Designing a minibinder against a PIN domain-containing protein from Haladaptatus

Target sequence: MPSYFFDTSALVKRYYDEQGTDVVDTIVEPAENNILITSLAVIETVSAFRRKQNRDSISRKEVDSLLAAFFDEALADFQIVPLDEQLFDYAFGLILEDNLRTFDSLQLSAARALATK

Starting binder sequence: MKSKSLKKWLKKLGKMVKEYKESKEEDKDEEAEDEAFELFALFMLLLLQYKDSEEAIEEIIEFMKSRGLWEDFEEFFKSIGMDIDKFLKYVLKK

Predicted structure:
Amino acid sequence: MPSYFFDTSALVKRYYDEQGTDVVDTIVEPAENNILITSLAVIETVSAFRRKQNRDSISRKEVDSLLAAFFDEALADFQIVPLDEQLFDYAFGLILEDNLRTFDSLQLSAARALATK
Amino acid sequence: MKSKSLKKWLKKLGKMVKEYKESKEEDKDEEAEDEAFELFALFMLLLLQYKDSEEAIEEIIEFMKSRGLWEDFEEFFKSIGMDIDKFLKYVLKK
């Protein structure tokens, strides 16, 4: 039974049609494929779609539709895996230390946490 | 054994909650909305990280309720278009 680990960029391609969406859909659509995402990837995906709204790239109605589709699929079909506690503590600490008012540091903290693994 | 880090994180968020409430009393402007979003996204992240522990989930929820934040947390879910009842059923799965 194949398992695939999706990062935020793969998740965005699933719900927002762009280059690479066809490949992502091919992996997600078969029922036998197990899609794994981290707790951090959920929050980063919300932030990514909100950022598209703020840049006037898509309307509020479109963002609501994308988020609804994402949450419906993620809560029903994906496996949302917690990070190892030490890894999470390192990432969460960096998020709090760097900037509590933006989500830009979530992406950086996740990359640093994975790199130290 | 588990969740000593959770108590630490809730203490740190408690300081942020205090600052958030003081800032909110001062003004009703749009900038408070961005600050609320960041704070409540962190609570959502904690719930997702600890979803396999009923004790941890209850501790996070009780913390928010005891600080009078539950209504604000519901508003956060509306702002991101997510059904809070569906999310809570997912993280409280028994």

All structures and effects described here are computed predictions, judged at the binding interface, and none has been measured.

The first mutant carries L42N and L46V, both in the binder's second helix, and is predicted to bind more weakly than the starting design. N42 still meets target F92, but sets a polar amide against an aromatic ring. The shorter V46 keeps F92 and no longer reaches target F88. Either swap could matter, since both remove hydrocarbon from a greasy patch.

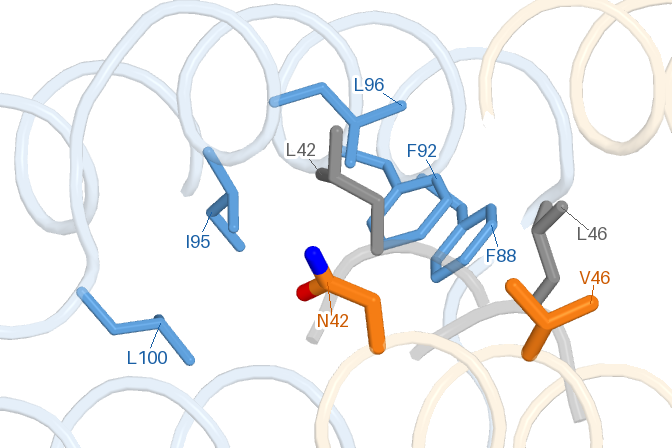
L42N and L46V near target F88 and F92, with old side chains in gray, new ones in orange and target residues in blue. Here and below, any dashes link polar atoms that lie close in one sampled model; the discussion ignores those that don't recur across predictions.

Swapping in M16K, D34Q and D52Q makes no appreciable difference to the calculation. K16, in the first helix, gives up methionine's contact with target L100, while binder F37 picks that residue up. Positions 34 and 52 only graze the target to begin with, so there is probably little to lose. The starting sequence remains the working design.

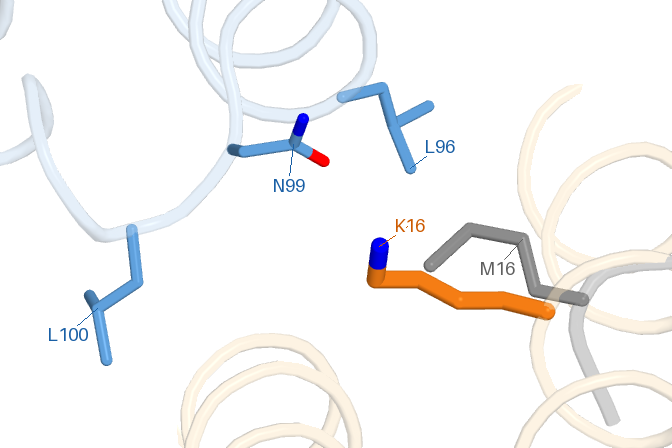
M16K beside target L96, N99 and L100.

With F37Y and G81S, the modelled interaction gets stronger. In the second helix, F37 lay against target R50 and F103. Y37 keeps R50, trades F103 for V46, and hydrogen-bonds to both the side chain and backbone of target S47. In a binder loop, S81 adds a hydrogen bond to target D64 where glycine had no lasting contact. Each new hydroxyl finds a partner, so both may contribute. This becomes the working design.

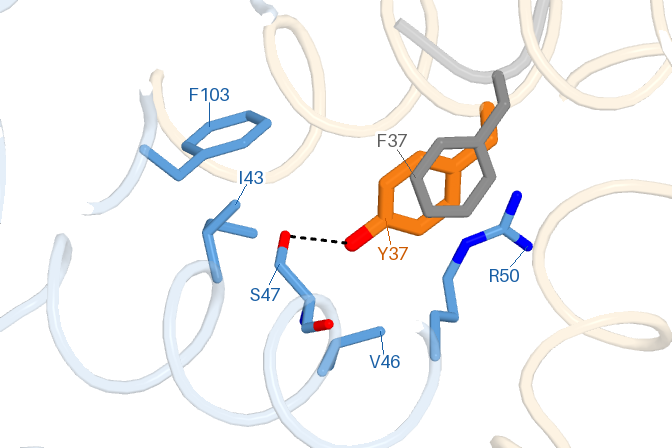
F37Y with target V46, S47, R50 and F103.

The pair Y37T and Y90F is predicted to be harmful. The short T37 touches only target F103, losing V46, R50 and the bonds to S47, and the salt bridge from binder D34 to target R50 also goes. F90, in the fifth helix, keeps tyrosine's contacts with target L75 and I80, which makes position 37 the likelier cause.

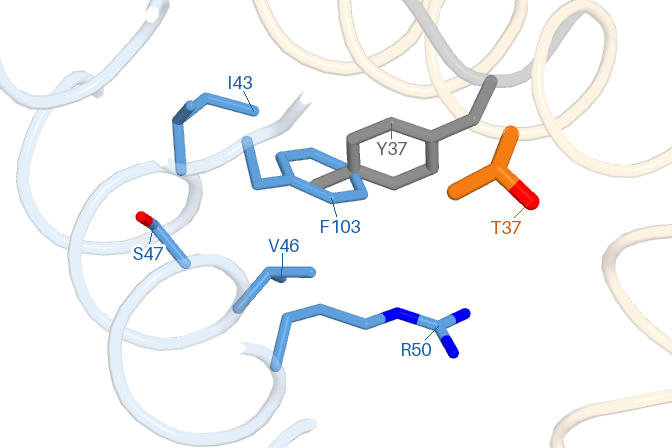
Y37T with target V46, S47, R50 and F103.

A mutant combining S5Y, L42Y and S81N is disfavored by the calculation. Y5 rests against target E85 and D89 but lacks serine's hydrogen bonds to them. N81 loses the bond to target D64. The bulky Y42 touches more of the target, including I43, I95 and L96, yet binder Y37 switches from target S47 to D64. The wider contact apparently fails to repay the disturbed hydrogen bonds.

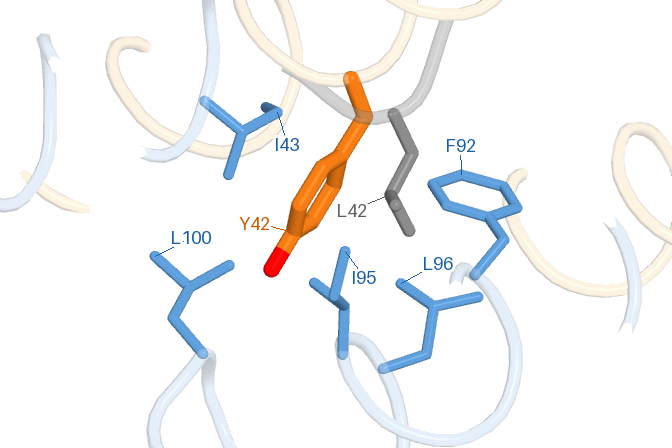
L42Y among target I43, F92, I95, L96 and L100.

W9T with Y90V is predicted to weaken binding. In the first helix, W9 spreads across target D89, F92, G93 and L96 and donates a hydrogen bond to D89, whereas threonine retains only F92. V90 keeps target L75 but falls short of target I80. Both swaps shrink an aromatic residue, probably leaving less surface buried.

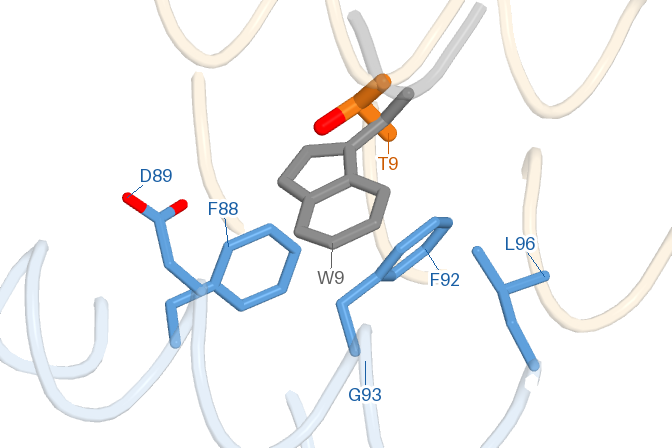
W9T facing target D89, F92, G93 and L96.

The modelled interaction also gets weaker with W9Y, E38F and Q49M. Y9 lies against target F88 and D89 without tryptophan's hydrogen bond or its reach to L96. M49, in the second helix, cannot reproduce glutamine's hydrogen bonds to target S39 and the L83 backbone. F38 adds contact with target F103, but any benefit seems outweighed.

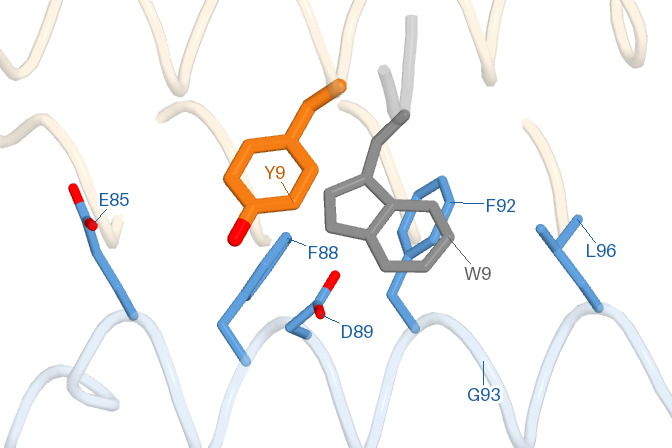
W9Y with target F88, D89, F92 and L96.

Introducing E33R and S81R is predicted to be harmful. Position 33 had no persistent partner, and arginine there brings a positive charge close to target R60. R81 leans on target D64 but loses serine's hydrogen bond, despite its complementary charge. Binder Y37 also lets go of target S47. Repulsion and a poorer fit in the loop are both plausible causes.

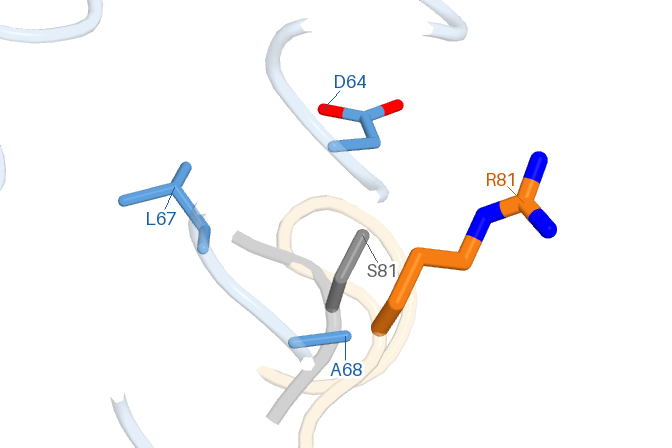
S81R near target D64, L67 and A68.

The mutant with Q49M and F87W is predicted to bind more weakly. W87, in the fifth helix, makes fuller contact with target L75 than phenylalanine did. M49 stays against target L83 and F88, but the bonds to S39 and the L83 backbone vanish again, and binder S5 and W9 lose theirs to target D89. Both mutants containing M49 suggest that the amide matters, though neither isolates it.

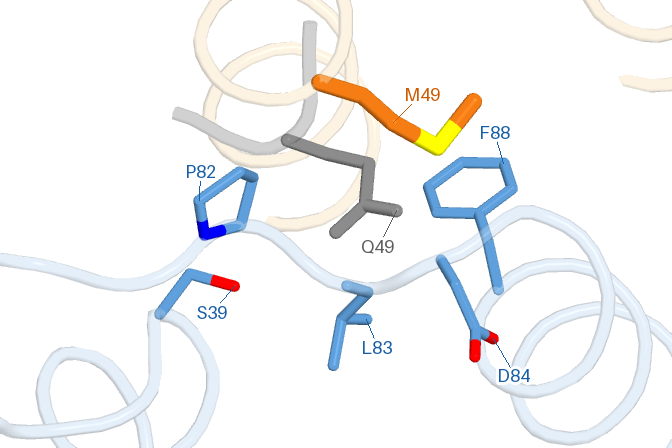
Q49M with target S39, P82, L83 and F88.

The calculation disfavors E33L, Y37R and E38I together. R37 abandons the bonds to target S47 and sits close to target R50 and R60, where like charges probably repel. L33 remains out of contact, and I38 shifts from target L100 to R101 and T102. Binder S81 also loses its bond to target D64.

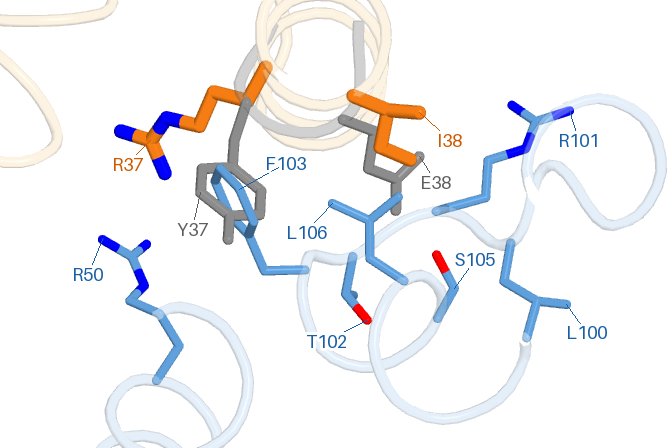
Y37R and E38I near target R50, L100, R101 and F103.

K2H with M82L is predicted to be helpful. Near the binder's N-terminus, K2 only brushed target E85, and H2 has no stable partner. In the loop, L82 keeps methionine's contact with target F71 but drops L75, while the backbone of binder S79 gains a hydrogen bond to target R60. The less flexible leucine may help seat this region, though the contacts do not clearly explain the gain. Both swaps enter the working design.

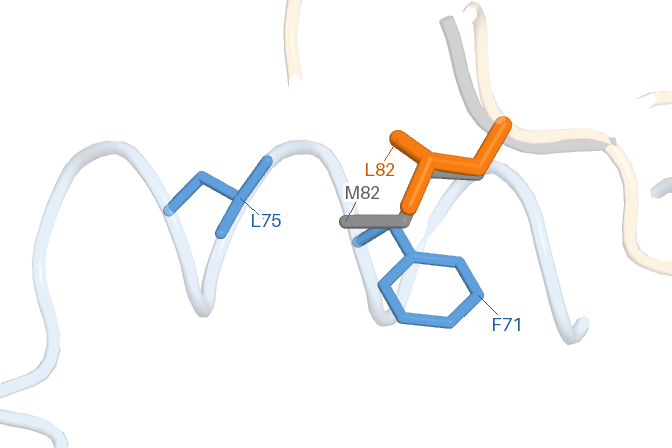
M82L next to target F71 and L75.

With L13F and L82E, the modelled interaction gets much weaker. F13, in the first helix, makes firmer contact with target F92 than leucine did, but E82 loses target F71 altogether. Binder Y37 also loses a hydrogen bond to target S47. A carboxylate is costly to bury against an aromatic ring, so L82E is the more likely culprit, although crowding by F13 cannot be excluded.

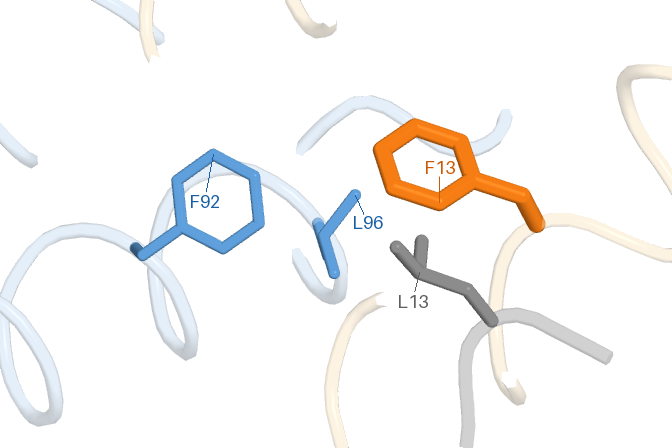
L13F beside target F92 and L96.

The combination of M16A, E38T and Y90W is favored by the calculation. W90 preserves the contacts with target L75 and I80 and adds a hydrogen bond to the L75 backbone, for which the indole NH is a natural donor. T38 settles against target L100, where glutamate had only skimmed R101. A16, like methionine, hardly meets target L96, but binder L13 and L42 gain contact with target F92 and L96, respectively. The credit cannot be divided, and all three swaps join the working design.

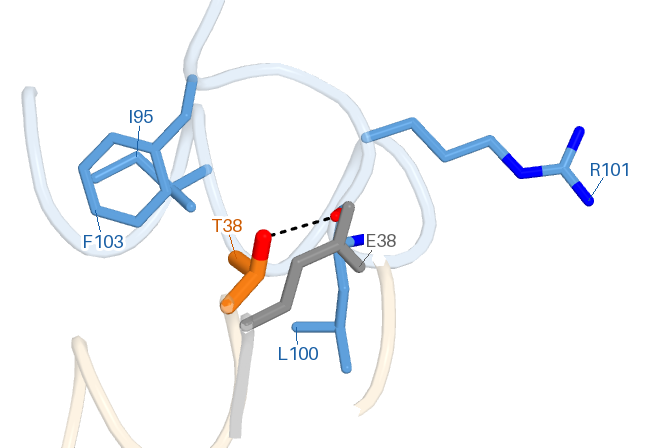
E38T with target I95, L100, R101 and F103.

W9Y paired with A41L is predicted to be harmful. This time Y9 hydrogen-bonds to target D89 and touches F88 and F92, but it misses G93 and L96, and binder S5 loses its bond to D89. In the second helix, L41 meets target I43 in place of alanine's partner F103. Binder Y37, one turn away, loses target V46 and the S47 backbone, suggesting that the larger leucine nudges it aside.

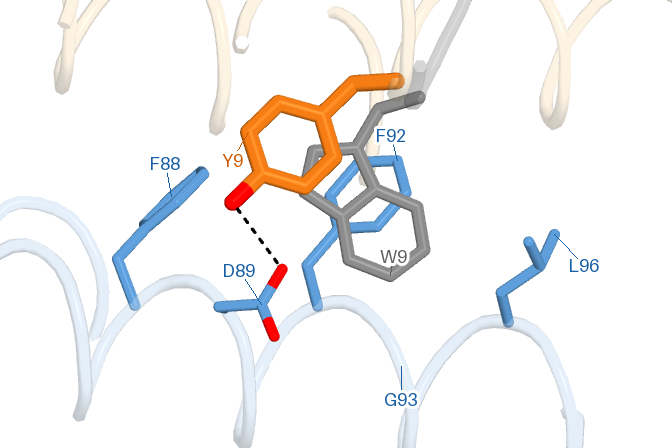
W9Y near target F88, D89, F92, G93 and L96.

A mutant with W9Y, A41L and K86R is likewise predicted to bind more weakly than the working design. R86, in the fifth helix, keeps lysine's salt bridge with target D72 and adds contact with L75, and L41 now reaches both target I43 and F103. The same losses recur at binder positions 5, 9 and 37, and the arginine does not make up for them.

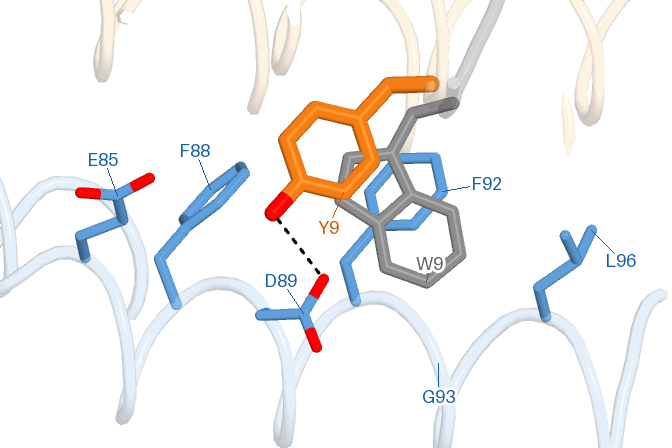
W9Y with target E85, F88, D89, F92 and L96.

S3E, E30K and K86R together are predicted to be harmless, with no clear gain either. Positions 3 and 30 stay clear of the target, and R86 maintains the salt bridge with target D72, so either positive side chain appears to serve. Binder Y37 loses its bond to the target S47 backbone without evident cost. The working design is unchanged.

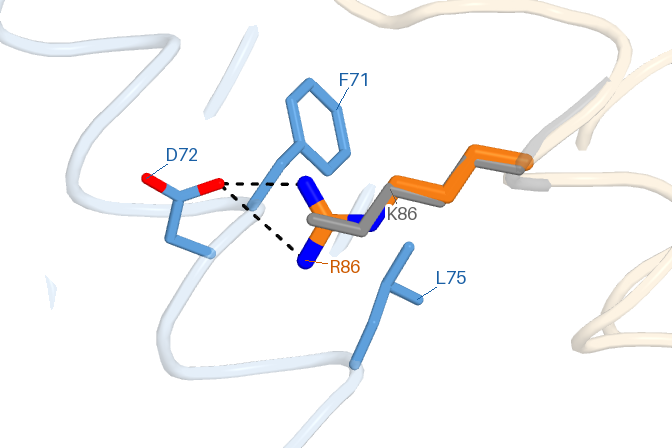
K86R near target F71, D72 and L75.

The modelled interaction gets weaker with E31A and L42I. Alanine removes the salt bridge between position 31, in the second helix, and target R101. I42 keeps target F92 and I95 but exchanges L96 for L100, and binder L13 slips off F92. The missing charge pair, isoleucine's different branching, or both could be responsible.

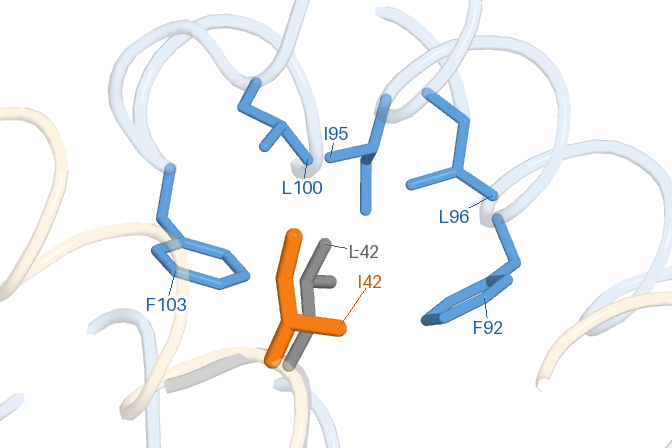
L42I among target F92, I95, L96 and L100.

D34E with E35Y leaves predicted binding about the same. E34 retains the salt bridge with target R50 and also touches F103, while Y35 exchanges glutamate's contact with target R101 for L100. The bond from binder Y37 to the target S47 backbone again disappears. These changes may be minor or may cancel out, and neither swap is carried forward.

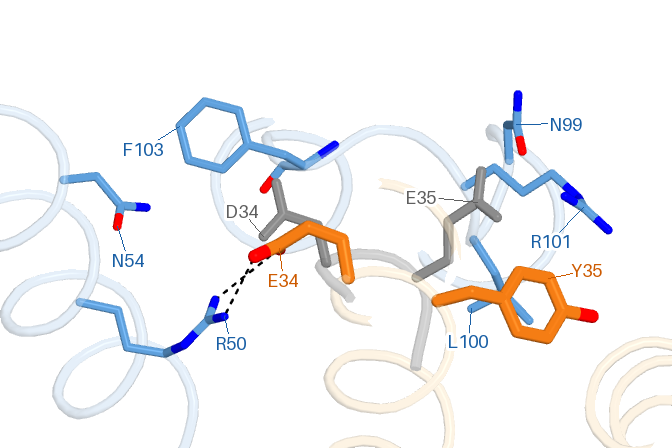
D34E and E35Y near target R50, L100, R101 and F103.

The best design overall carries K2H, M16A, F37Y, E38T, G81S, M82L and Y90W. It has a confidently modelled interface and is predicted to bind much more tightly than the starting design.

Final binder sequence: MHSKSLKKWLKKLGKAVKEYKESKEEDKDEEAEDEAYTLFALFMLLLLQYKDSEEAIEEIIEFMKSRGLWEDFEEFFKSISLDIDKFLKWVLKK

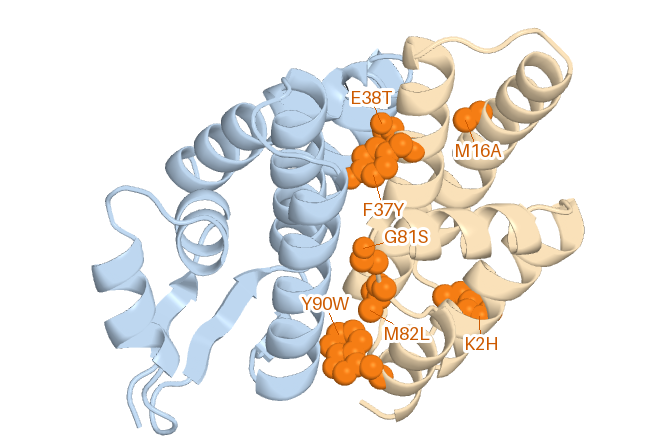
The whole final complex, with the target in pale blue, the binder in pale orange and the side chains that differ from the start as orange spheres.

Because the swaps came in groups, the preferences at single positions are inferences. The predictions favor a hydrophobic core built on the binder's second helix. L42, L45 and L46 cover the target patch around F88 and F92, while M44 and L48 meet target I43. W9 extends that cover to target L96, and a small A41 fits beside target F103. On the other flank, binder I80 and L82 lie against target F71, and W90 covers target L75 and I80 while bonding to the L75 backbone.

Around this core, the predictions favor polar groups with specific partners on the target: Y37 for S47, Q49 for S39 and the L83 backbone, S81 for D64, and S5 and W9 for D89. They also favor complementary charges, with acidic residues at binder positions 31 and 34 facing target R101 and R50, and lysine or arginine at 86 facing target D72.

The calculation disfavors mutants that shrink the aromatics at binder positions 9, 37 and 90, replace L42 or Q49, enlarge A41 or S81, or place arginine near target R50 and R60. The largest predicted loss comes with a mutant that puts an acid at position 82, so the predictions favor keeping that side chain hydrophobic.